# Substitutions in a minibinder against Cas2

The target was the CRISPR-associated endoribonuclease Cas2 from Peptostreptococcaceae, possibly a single domain of it.

Target sequence: MFVWVIYDIKLNKTRNRVIKQCKKYGLYRVQKSVFFGDIDLKALGSLKVLIRYIIDFKEDSVYVFPMTKKHLDEARFIGLSFDKSLVTGQTESIFF

Its binding site combined strands rich in aromatic and aliphatic side chains, an adjoining helical stretch and the C-terminal tail. The binder was a helical miniprotein of 83 residues.

Starting design: SDKELLRLMLELAEESPEAFAQVMYQIFSEVMSKEQAQEIASSILEIFRRGKESGVLKEYMEEVKKNGESSFDGLFAKVAESS

Modelled complex:
Amino acid sequence: MFVWVIYDIKLNKTRNRVIKQCKKYGLYRVQKSVFFGDIDLKALGSLKVLIRYIIDFKEDSVYVFPMTKKHLDEARFIGLSFDKSLVTGQTESIFF
Amino acid sequence: SDKELLRLMLELAEESPEAFAQVMYQIFSEVMSKEQAQEIASSILEIFRRGKESGVLKEYMEEVKKNGESSFDGLFAKVAESS
Repeated sequence: MFVWVIYDIKLNKTRNRVIKQCKKYGLYRVQKSVFFGDIDLKALGSLKVLIRYIIDFKEDSVYVFPMTKKHLDEARFIGLSFDKSLVTGQTESIFF
Repeated sequence: SDKELLRLMLELAEESPEAFAQVMYQIFSEVMSKEQAQEIASSILEIFRRGKESGVLKEYMEEVKKNGESSFDGLFAKVAESS
């Protein structure tokens, strides 16, 4: 299954530990605080347990989002509306 | 299947990185601050825009179609290293 792993970790040492675990489990670093990749359900459960052990619940946050068909269908609908309303390619990116 | 989901995501991101990023923003903002969600979605938008402009995204989509095999490691590595 494909998942997004997004984190906000205060201490560099803690962050580096989370980064190492995400890479070990086959996830790829998209940017400084974002990982994405294919992971099976058992491996994801193990990764979540390790992350919970590593982080400080008071200061740190880690979010895991499965990618679903519903998300992609909604995005395609928005894309169709964008094409119709903005021929020049400029968009209302105020919520971006 | 997961492979079909990956193909659909890549097609959408190639068609409109903006629409893809907007949906990602909406999903992320459900659990994090809108400021943080916007920052992350903007990073994703930039990555897919660069991947689209460089042709890396299209090349990766063709590989997925031909072989049915997928790996985001190559795509994100190429784009991330150029940023």

All structures and binding outcomes described here were predicted by computation, and none was measured.

## Step 1: L6A+L8A+V31T+D73A

Binder Leu6 lay against target Phe2, Val31 against target Tyr63 and Phe65, and Asp73 against target Tyr28, while Leu8 only grazed the site. With these substitutions applied, predicted binding was maintained, and the starting design stayed. The new side chains kept the same partners, suggesting some tolerance for smaller or more polar residues there.

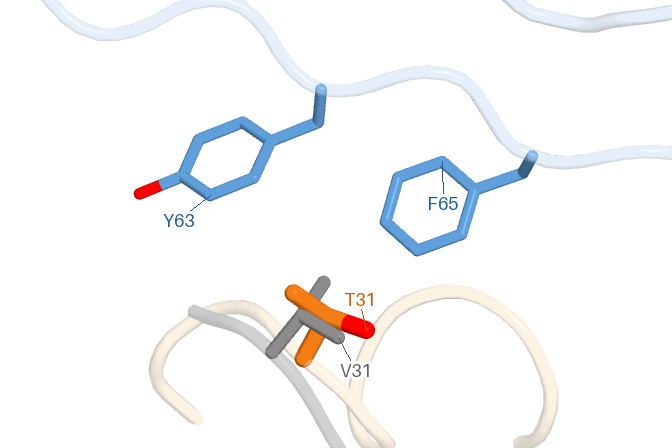
V31T beside target Tyr63 and Phe65, with the old side chain gray, the new one orange and target residues blue. These views use one predicted model apiece and draw its polar contacts as dashes; some don't hold up in repeat predictions, and the text doesn't count them.

## Step 2: E11Y+A21R+S70F

Binder Glu11 formed a salt bridge with target Arg76, Ala21 touched target Phe96, and Ser70 had no steady partner. The variant showed greatly reduced predicted binding. It could not be placed reliably, so lost charge pairing and crowding by arginine remained conjectures.

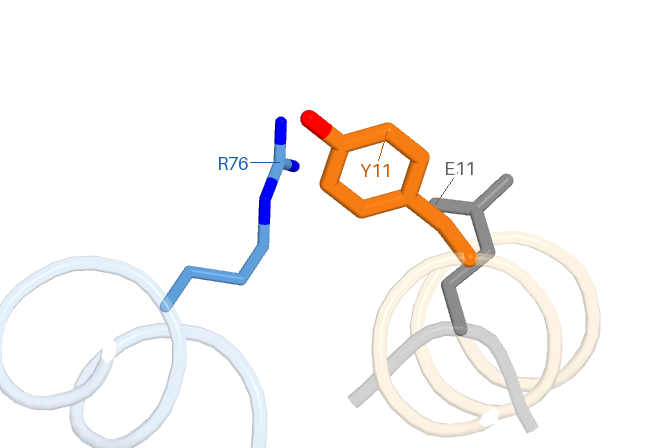
E11Y beside target Arg76.

## Step 3: L6F+E15I+I27K+F28Y

Binder Leu6 touched target Phe2, Glu15 paired with target Arg76, and Ile27 and Phe28 together covered target Ile6, Phe65 and His71. If tested, the variant was expected to fall far behind the starting design. No dependable arrangement emerged, and a charge and a hydroxyl may have suited this hydrophobic patch poorly.

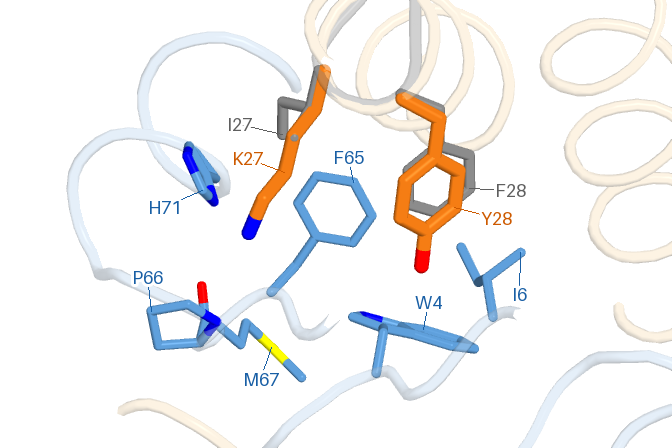
I27K+F28Y laid onto the earlier pose, with target Trp4, Ile6, Phe65 and His71.

## Step 4: I40L+A80I

Binder Ile40 rested on target Ile6 and Val34, and Ala80 brushed target Arg29 and Val30. The variant's computed affinity came out behind that of the starting design. Its placement was uncertain, leaving no contacts to explain the loss.

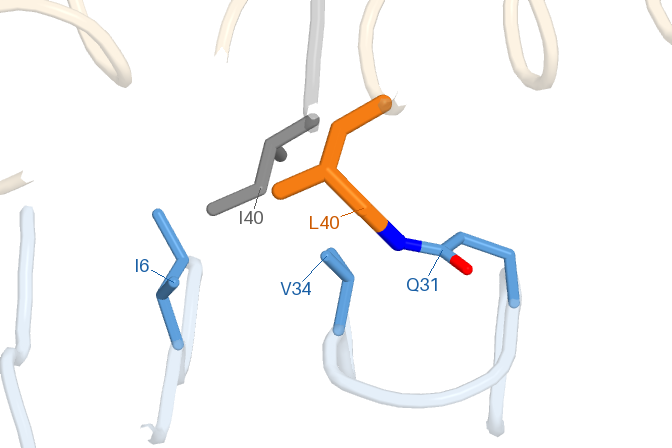
I40L among target Ile6, Gln31 and Val34.

## Step 5: I27Q+Q38K

Binder Ile27 lay against target Phe65 and His71, and Gln38 against target Phe96. With both substitutions applied, predicted binding was enhanced, and the variant became the best design so far. Gln27 hydrogen-bonded to target His71, while Lys38 skimmed target Phe95 and binder Ala41 gained contact with that ring. A neutral amide plausibly suited the histidine, although its contribution was not isolated.

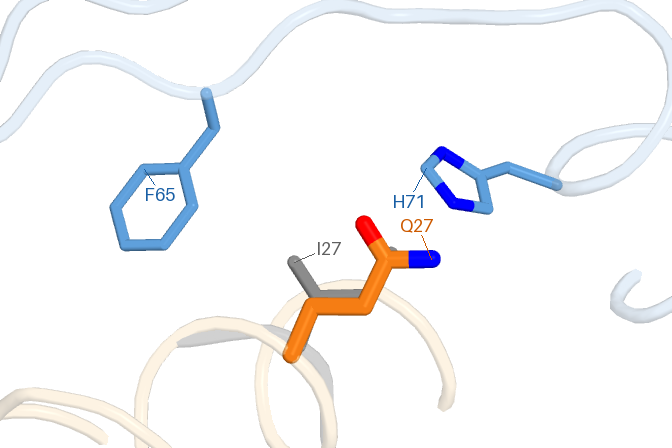
I27Q beside target Phe65 and His71.

## Step 6: L12I+V23A+I47M

Binder Leu12 met target Leu72, Ala75 and Arg76, Val23 met target Glu74 and Ala75, and Ile47 met target Val30. The variant showed improved predicted binding and was carried forward. The new residues kept those partners except Glu74. Binder Gln22 gained a hydrogen bond to the backbone of target Phe95, and binder Ser43 a backbone hydrogen bond with target Gln31. Reshaping the nonpolar surface may have let the helices settle more favorably.

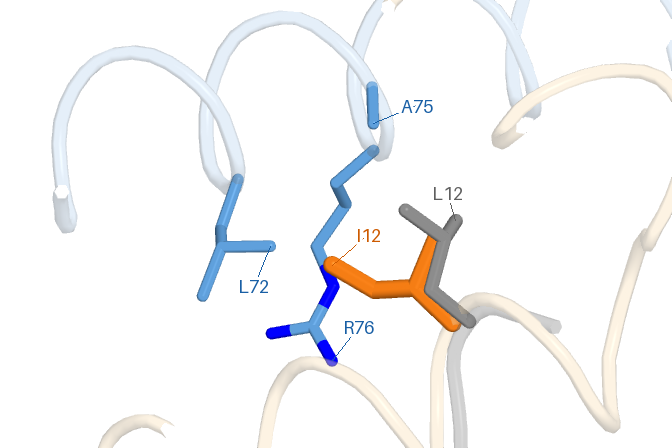
L12I against target Leu72, Ala75 and Arg76.

## Step 7: L8A+M24L+L45A

Binder Leu8, Met24 and Leu45 touched target Leu72, Trp4 and Phe95, respectively. If tested, the variant was expected to finish level with the best design so far, which was retained. Leu24 stayed on the tryptophan, while both alanines nearly lost contact. New contacts elsewhere, including binder Leu6 with target Phe36, perhaps compensated.

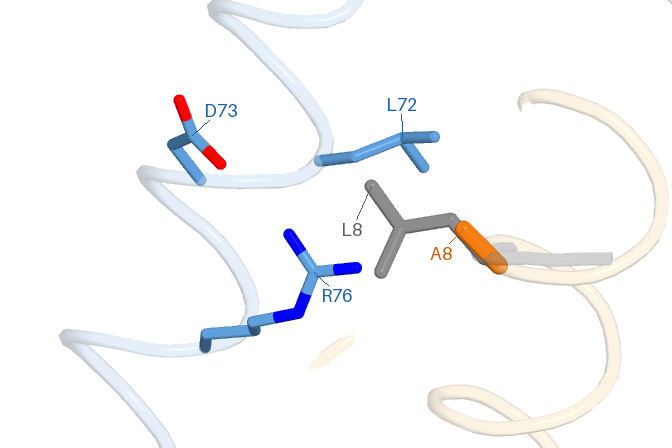
L8A near target Leu72, Asp73 and Arg76.

## Step 8: L8F+E11I+M32F+L45Q

Binder Leu8, Glu11 and Leu45 engaged target Leu72, Arg76 and Phe95, respectively, and loop residue Met32 covered target Ile6, Tyr63 and Phe65. The variant's computed affinity came out far behind that of the best design so far. Both phenylalanines kept their predecessors' partners, but the salt bridge vanished and Gln45 scarcely reached the target's tail. Those losses, or crowding by the rings, could have been responsible.

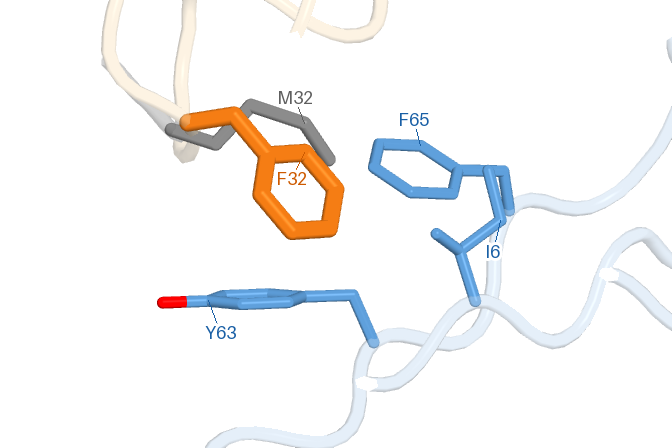
M32F among target Ile6, Tyr63 and Phe65.

## Step 9: I12L+Q27I+Q36R+M47I

Three substitutions restored starting residues, at binder Ile12 on the target's helical stretch, Gln27 on target His71 and Met47 on target Val30. Binder Gln36 had only grazed target Asp8 and Tyr63. With all four applied, predicted binding was sharply reduced. Arg36 hydrogen-bonded to target Ser33 and the Tyr7 backbone, but bonds to target His71, Phe95 and Gln31 disappeared. The reversions probably outweighed anything the arginine offered.

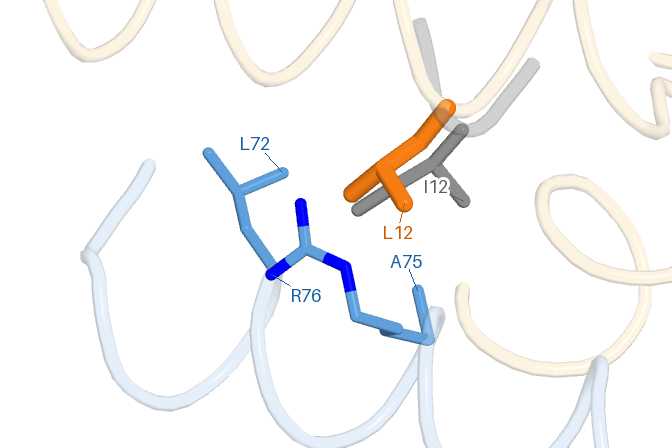
I12L against target Leu72, Ala75 and Arg76.

## Step 10: M9L+A23V

Binder Met9 sat among target Phe36, Met67 and Leu72, and Ala23 faced target Ala75. The variant showed reduced predicted binding. Leu9 kept the same neighbors, and Val23 added target His71 and Glu74. Despite the extra contacts, branched side chains may have fitted less comfortably than flexible methionine and small alanine.

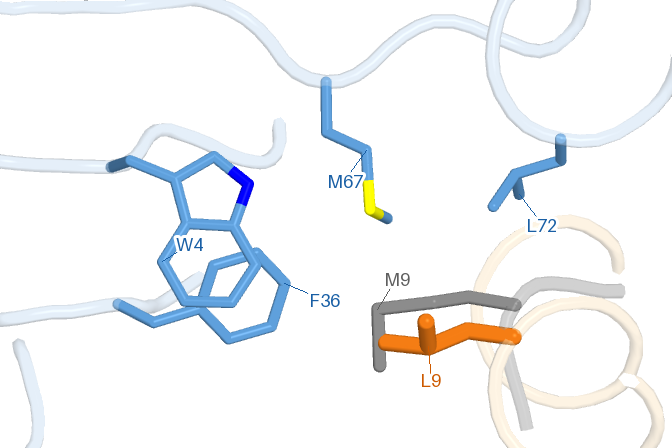
M9L among target Trp4, Phe36, Met67 and Leu72.

## Step 11: Q27I+M61A+D73V

Binder Gln27 hydrogen-bonded to target His71, Asp73 touched target Tyr28, and Met61 had no steady partner. If tested, the variant was expected to trail the best design so far. Ile27 and Val73 preserved the packing, but the bond to the histidine was gone. This again suggested a role for the amide, though Ala61 might also have loosened the binder's fold.

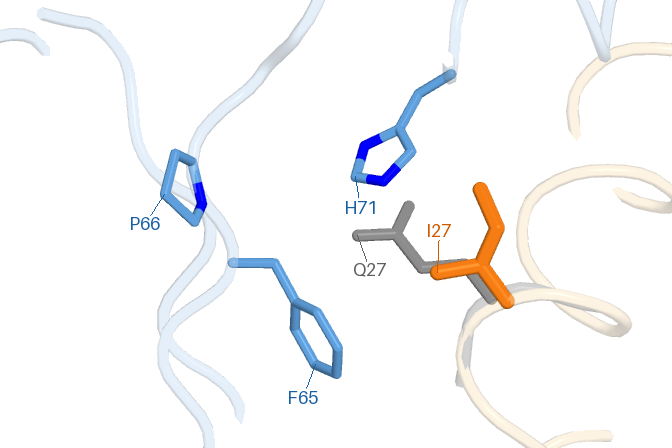
Q27I beside target Phe65, Pro66 and His71.

## Step 12: M9I+F20I+R49V

Binder Met9 reached target Phe36, Met67 and Leu72, Phe20 lay on target Trp4, and Arg49 brushed target Ile94. Set against the best design so far, the variant's modelled affinity came out far behind. Ile9 exchanged target Phe36 for Phe2, Ile20 left the tryptophan for target Met67, and Val49 made no lasting contact. The shorter isoleucines probably could not reach the original aromatic partners.

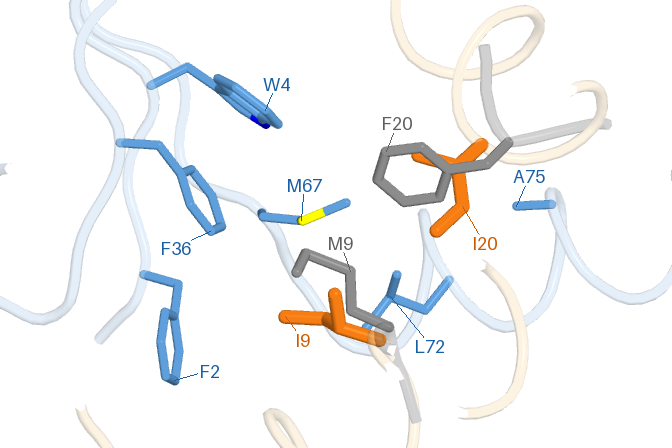
M9I+F20I with target Phe2, Trp4, Phe36 and Met67.

## Step 13: I12L+A41K+R49D

Binder Ile12 touched target Leu72, Ala75 and Arg76, Ala41 rested on target Phe95, and Arg49 skimmed target Ile94. With these substitutions applied, predicted binding fell steeply. Leu12 lost target Leu72, and neither Lys41 nor Asp49 held a contact. Packing seemed to suffer at both helix and tail, where lysine was a poor match for a small nonpolar contact.

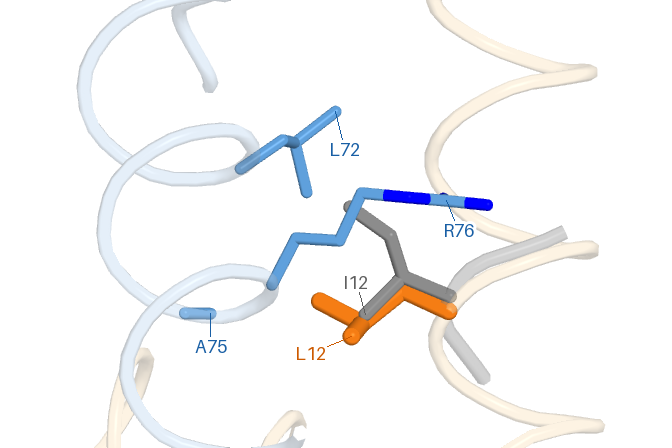
I12L beside target Leu72, Ala75 and Arg76.

## Step 14: L5T+Y25W+F76I

Binder Leu5 met target Lys69 and Leu72, Tyr25 met target Phe95, and Phe76 spanned target Tyr28, Arg29 and Val30. The variant showed weaker predicted binding. Trp25 kept its partner, but Thr5 touched only target Met67 and Ile76 only target Val30. The two smaller side chains likely covered the site less well.

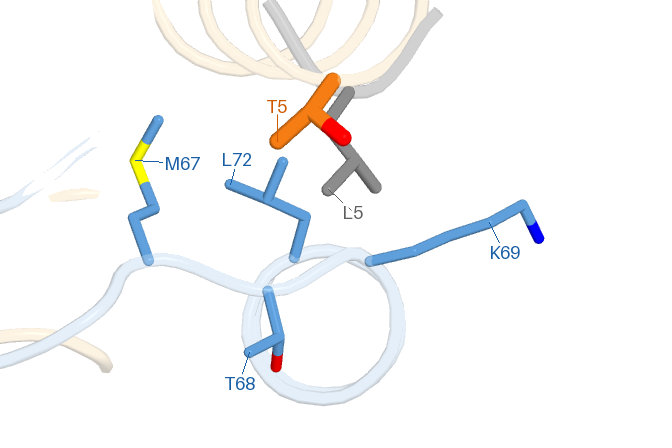
L5T near target Met67, Thr68, Lys69 and Leu72.

## Step 15: E15R+M24L

Binder Glu15 no longer had a steady partner, and Met24 lay on target Trp4. If tested, the variant was expected to match the best design so far, and it was not adopted. Arg15 just reached target Leu80, Leu24 only grazed the tryptophan, and contacts along the target's tail rearranged. Small gains and losses may have cancelled.

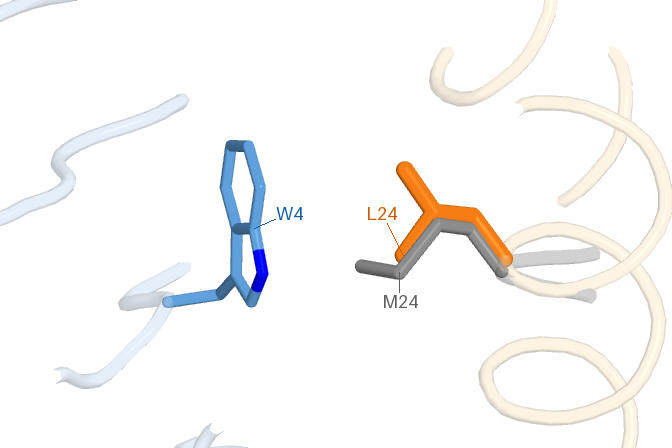
M24L beside target Trp4.

## Step 16: M24L+Q36R+S43D+K58E

Binder Met24 touched target Trp4, Gln36 brushed target Asp8 and Tyr63, Ser43 engaged target Gln31, and Lys58 lacked a steady contact. The variant's computed affinity came out ahead, making it the best design so far. Leu24 and Asp43 preserved the earlier contacts, Glu58 remained free, and Arg36 hydrogen-bonded to the backbone of target Tyr7. Arginine's long reach as a donor plausibly helped, now without the reversions of step 9, but the four substitutions shared the credit.

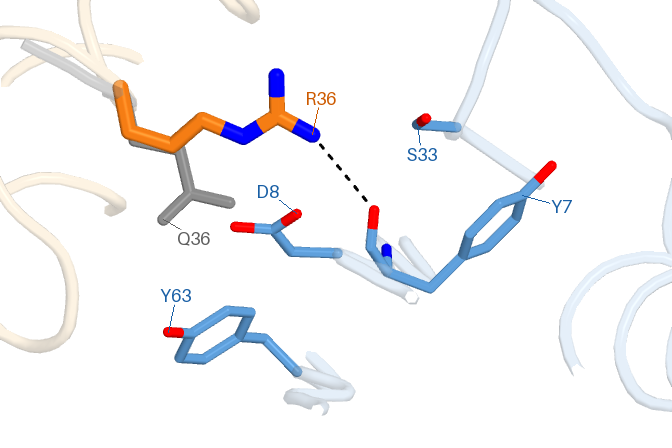
Q36R near target Tyr7, Asp8, Ser33 and Tyr63.

## Step 17: D2Q+L6I+K34W+I40V

Binder Asp2 hydrogen-bonded to the backbone of target Met1, near the like charge of target Asp38. Binder Leu6 and Ile40 touched target Phe2 and Ile6, respectively, and Lys34 grazed target Glu92. With these substitutions applied, predicted binding was greatly reduced. The modelled complex was too uncertain to reveal why.

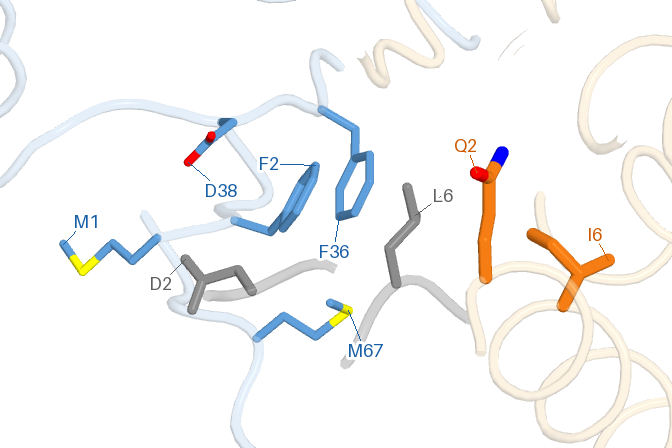
D2Q+L6I laid onto the earlier pose, with target Met1, Phe2 and Asp38.

## Step 18: L6Y+L8Y+I40Q+E69D

Binder Leu6 and Glu69 lay against target Phe2, Leu8 against target Leu72, and Ile40 against target Ile6. The variant showed much weaker predicted binding. Both tyrosines added contacts, including a hydrogen bond from Tyr8 to target Asp73, but Asp69 disengaged and binder Gln27 lost its bond to target His71. Holding polar Gln40 against target Ile6 may also have been costly.

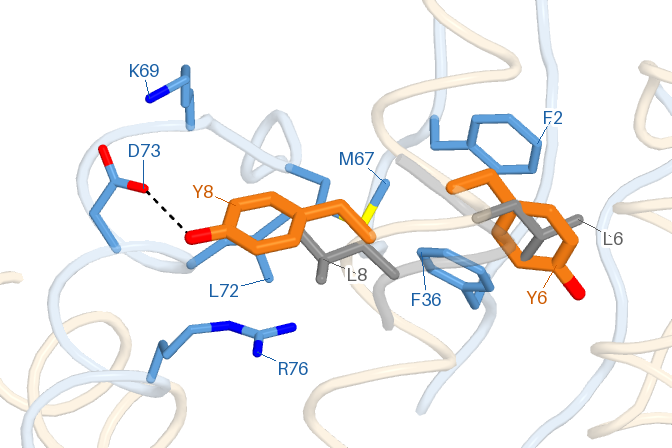
L6Y+L8Y with target Phe2, Phe36, Leu72, Asp73 and Arg76.

## Step 19: F28S+I44Q

Binder Phe28 covered target Ile6 and Phe65, and Ile44 rested on target Trp4. If tested, the variant was expected to land far behind the best design so far. The binder shifted, Ser28 kept only target Phe65, and Gln44 stayed on the tryptophan while hydrogen-bonding to target Gln31. That bond probably could not repay the lost hydrophobic burial.

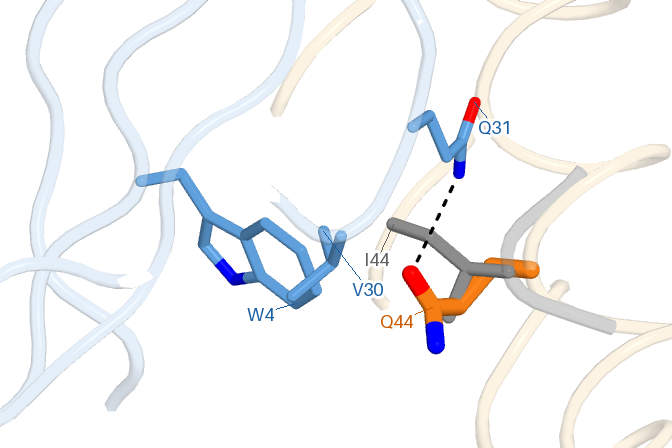
I44Q with target Trp4, Val30 and Gln31, the old binder laid onto the new pose.

## The resulting design

The best design overall came from step 16 and carried L12I+V23A+M24L+I27Q+Q36R+Q38K+S43D+I47M+K58E. Its predicted binding was far better than that of the starting design, and its interface was modelled with confidence.

Final sequence: SDKELLRLMLEIAEESPEAFAQALYQQFSEVMSKERAKEIASDILEMFRRGKESGVLEEYMEEVKKNGESSFDGLFAKVAESS

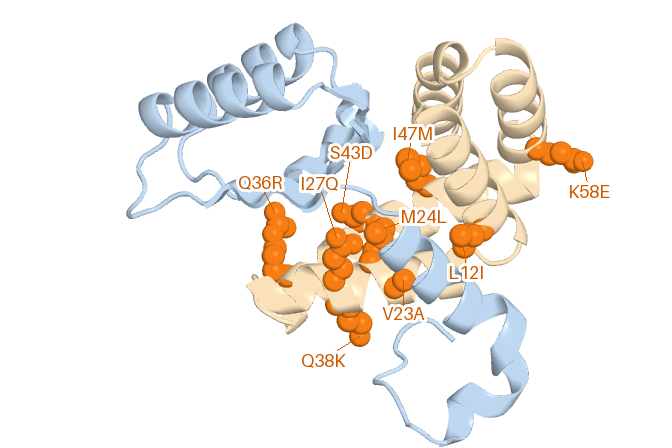
The whole final complex, with the target pale blue, the binder pale orange and side chains that differ from the start as orange spheres.

## What Cas2 asked of a binder

The predictions favored a hydrophobic face over the target's strands. Binder Phe20, Leu24 and Ile44 covered target Trp4, while binder Phe28, Met32 and Ile40 covered the patch formed by target Ile6, Tyr63 and Phe65. Toward the target's helical stretch, the preferred binder residues were flexible Met9, branched Ile12 and small Ala23. Binder Tyr25 and Ala41 lay against target Phe95 in the tail.

Around this face, the favored designs placed polar side chains within reach of hydrogen-bond partners: binder Gln27 by target His71, Gln22 by the backbone of the target's tail, and Arg36 by the backbone of target Tyr7.

The predictions disfavored variants that put polar residues at binder positions 28, 40 or 44, lysine at 27 or 41, or aromatic rings at 6 or 8. Every variant that replaced binder Met9 or Ile40 also fell behind, even when the exchange was conservative. Because substitutions always came in groups, these preferences remained inferences, but together they favored well-fitted nonpolar packing and well-placed hydrogen bonds over added bulk.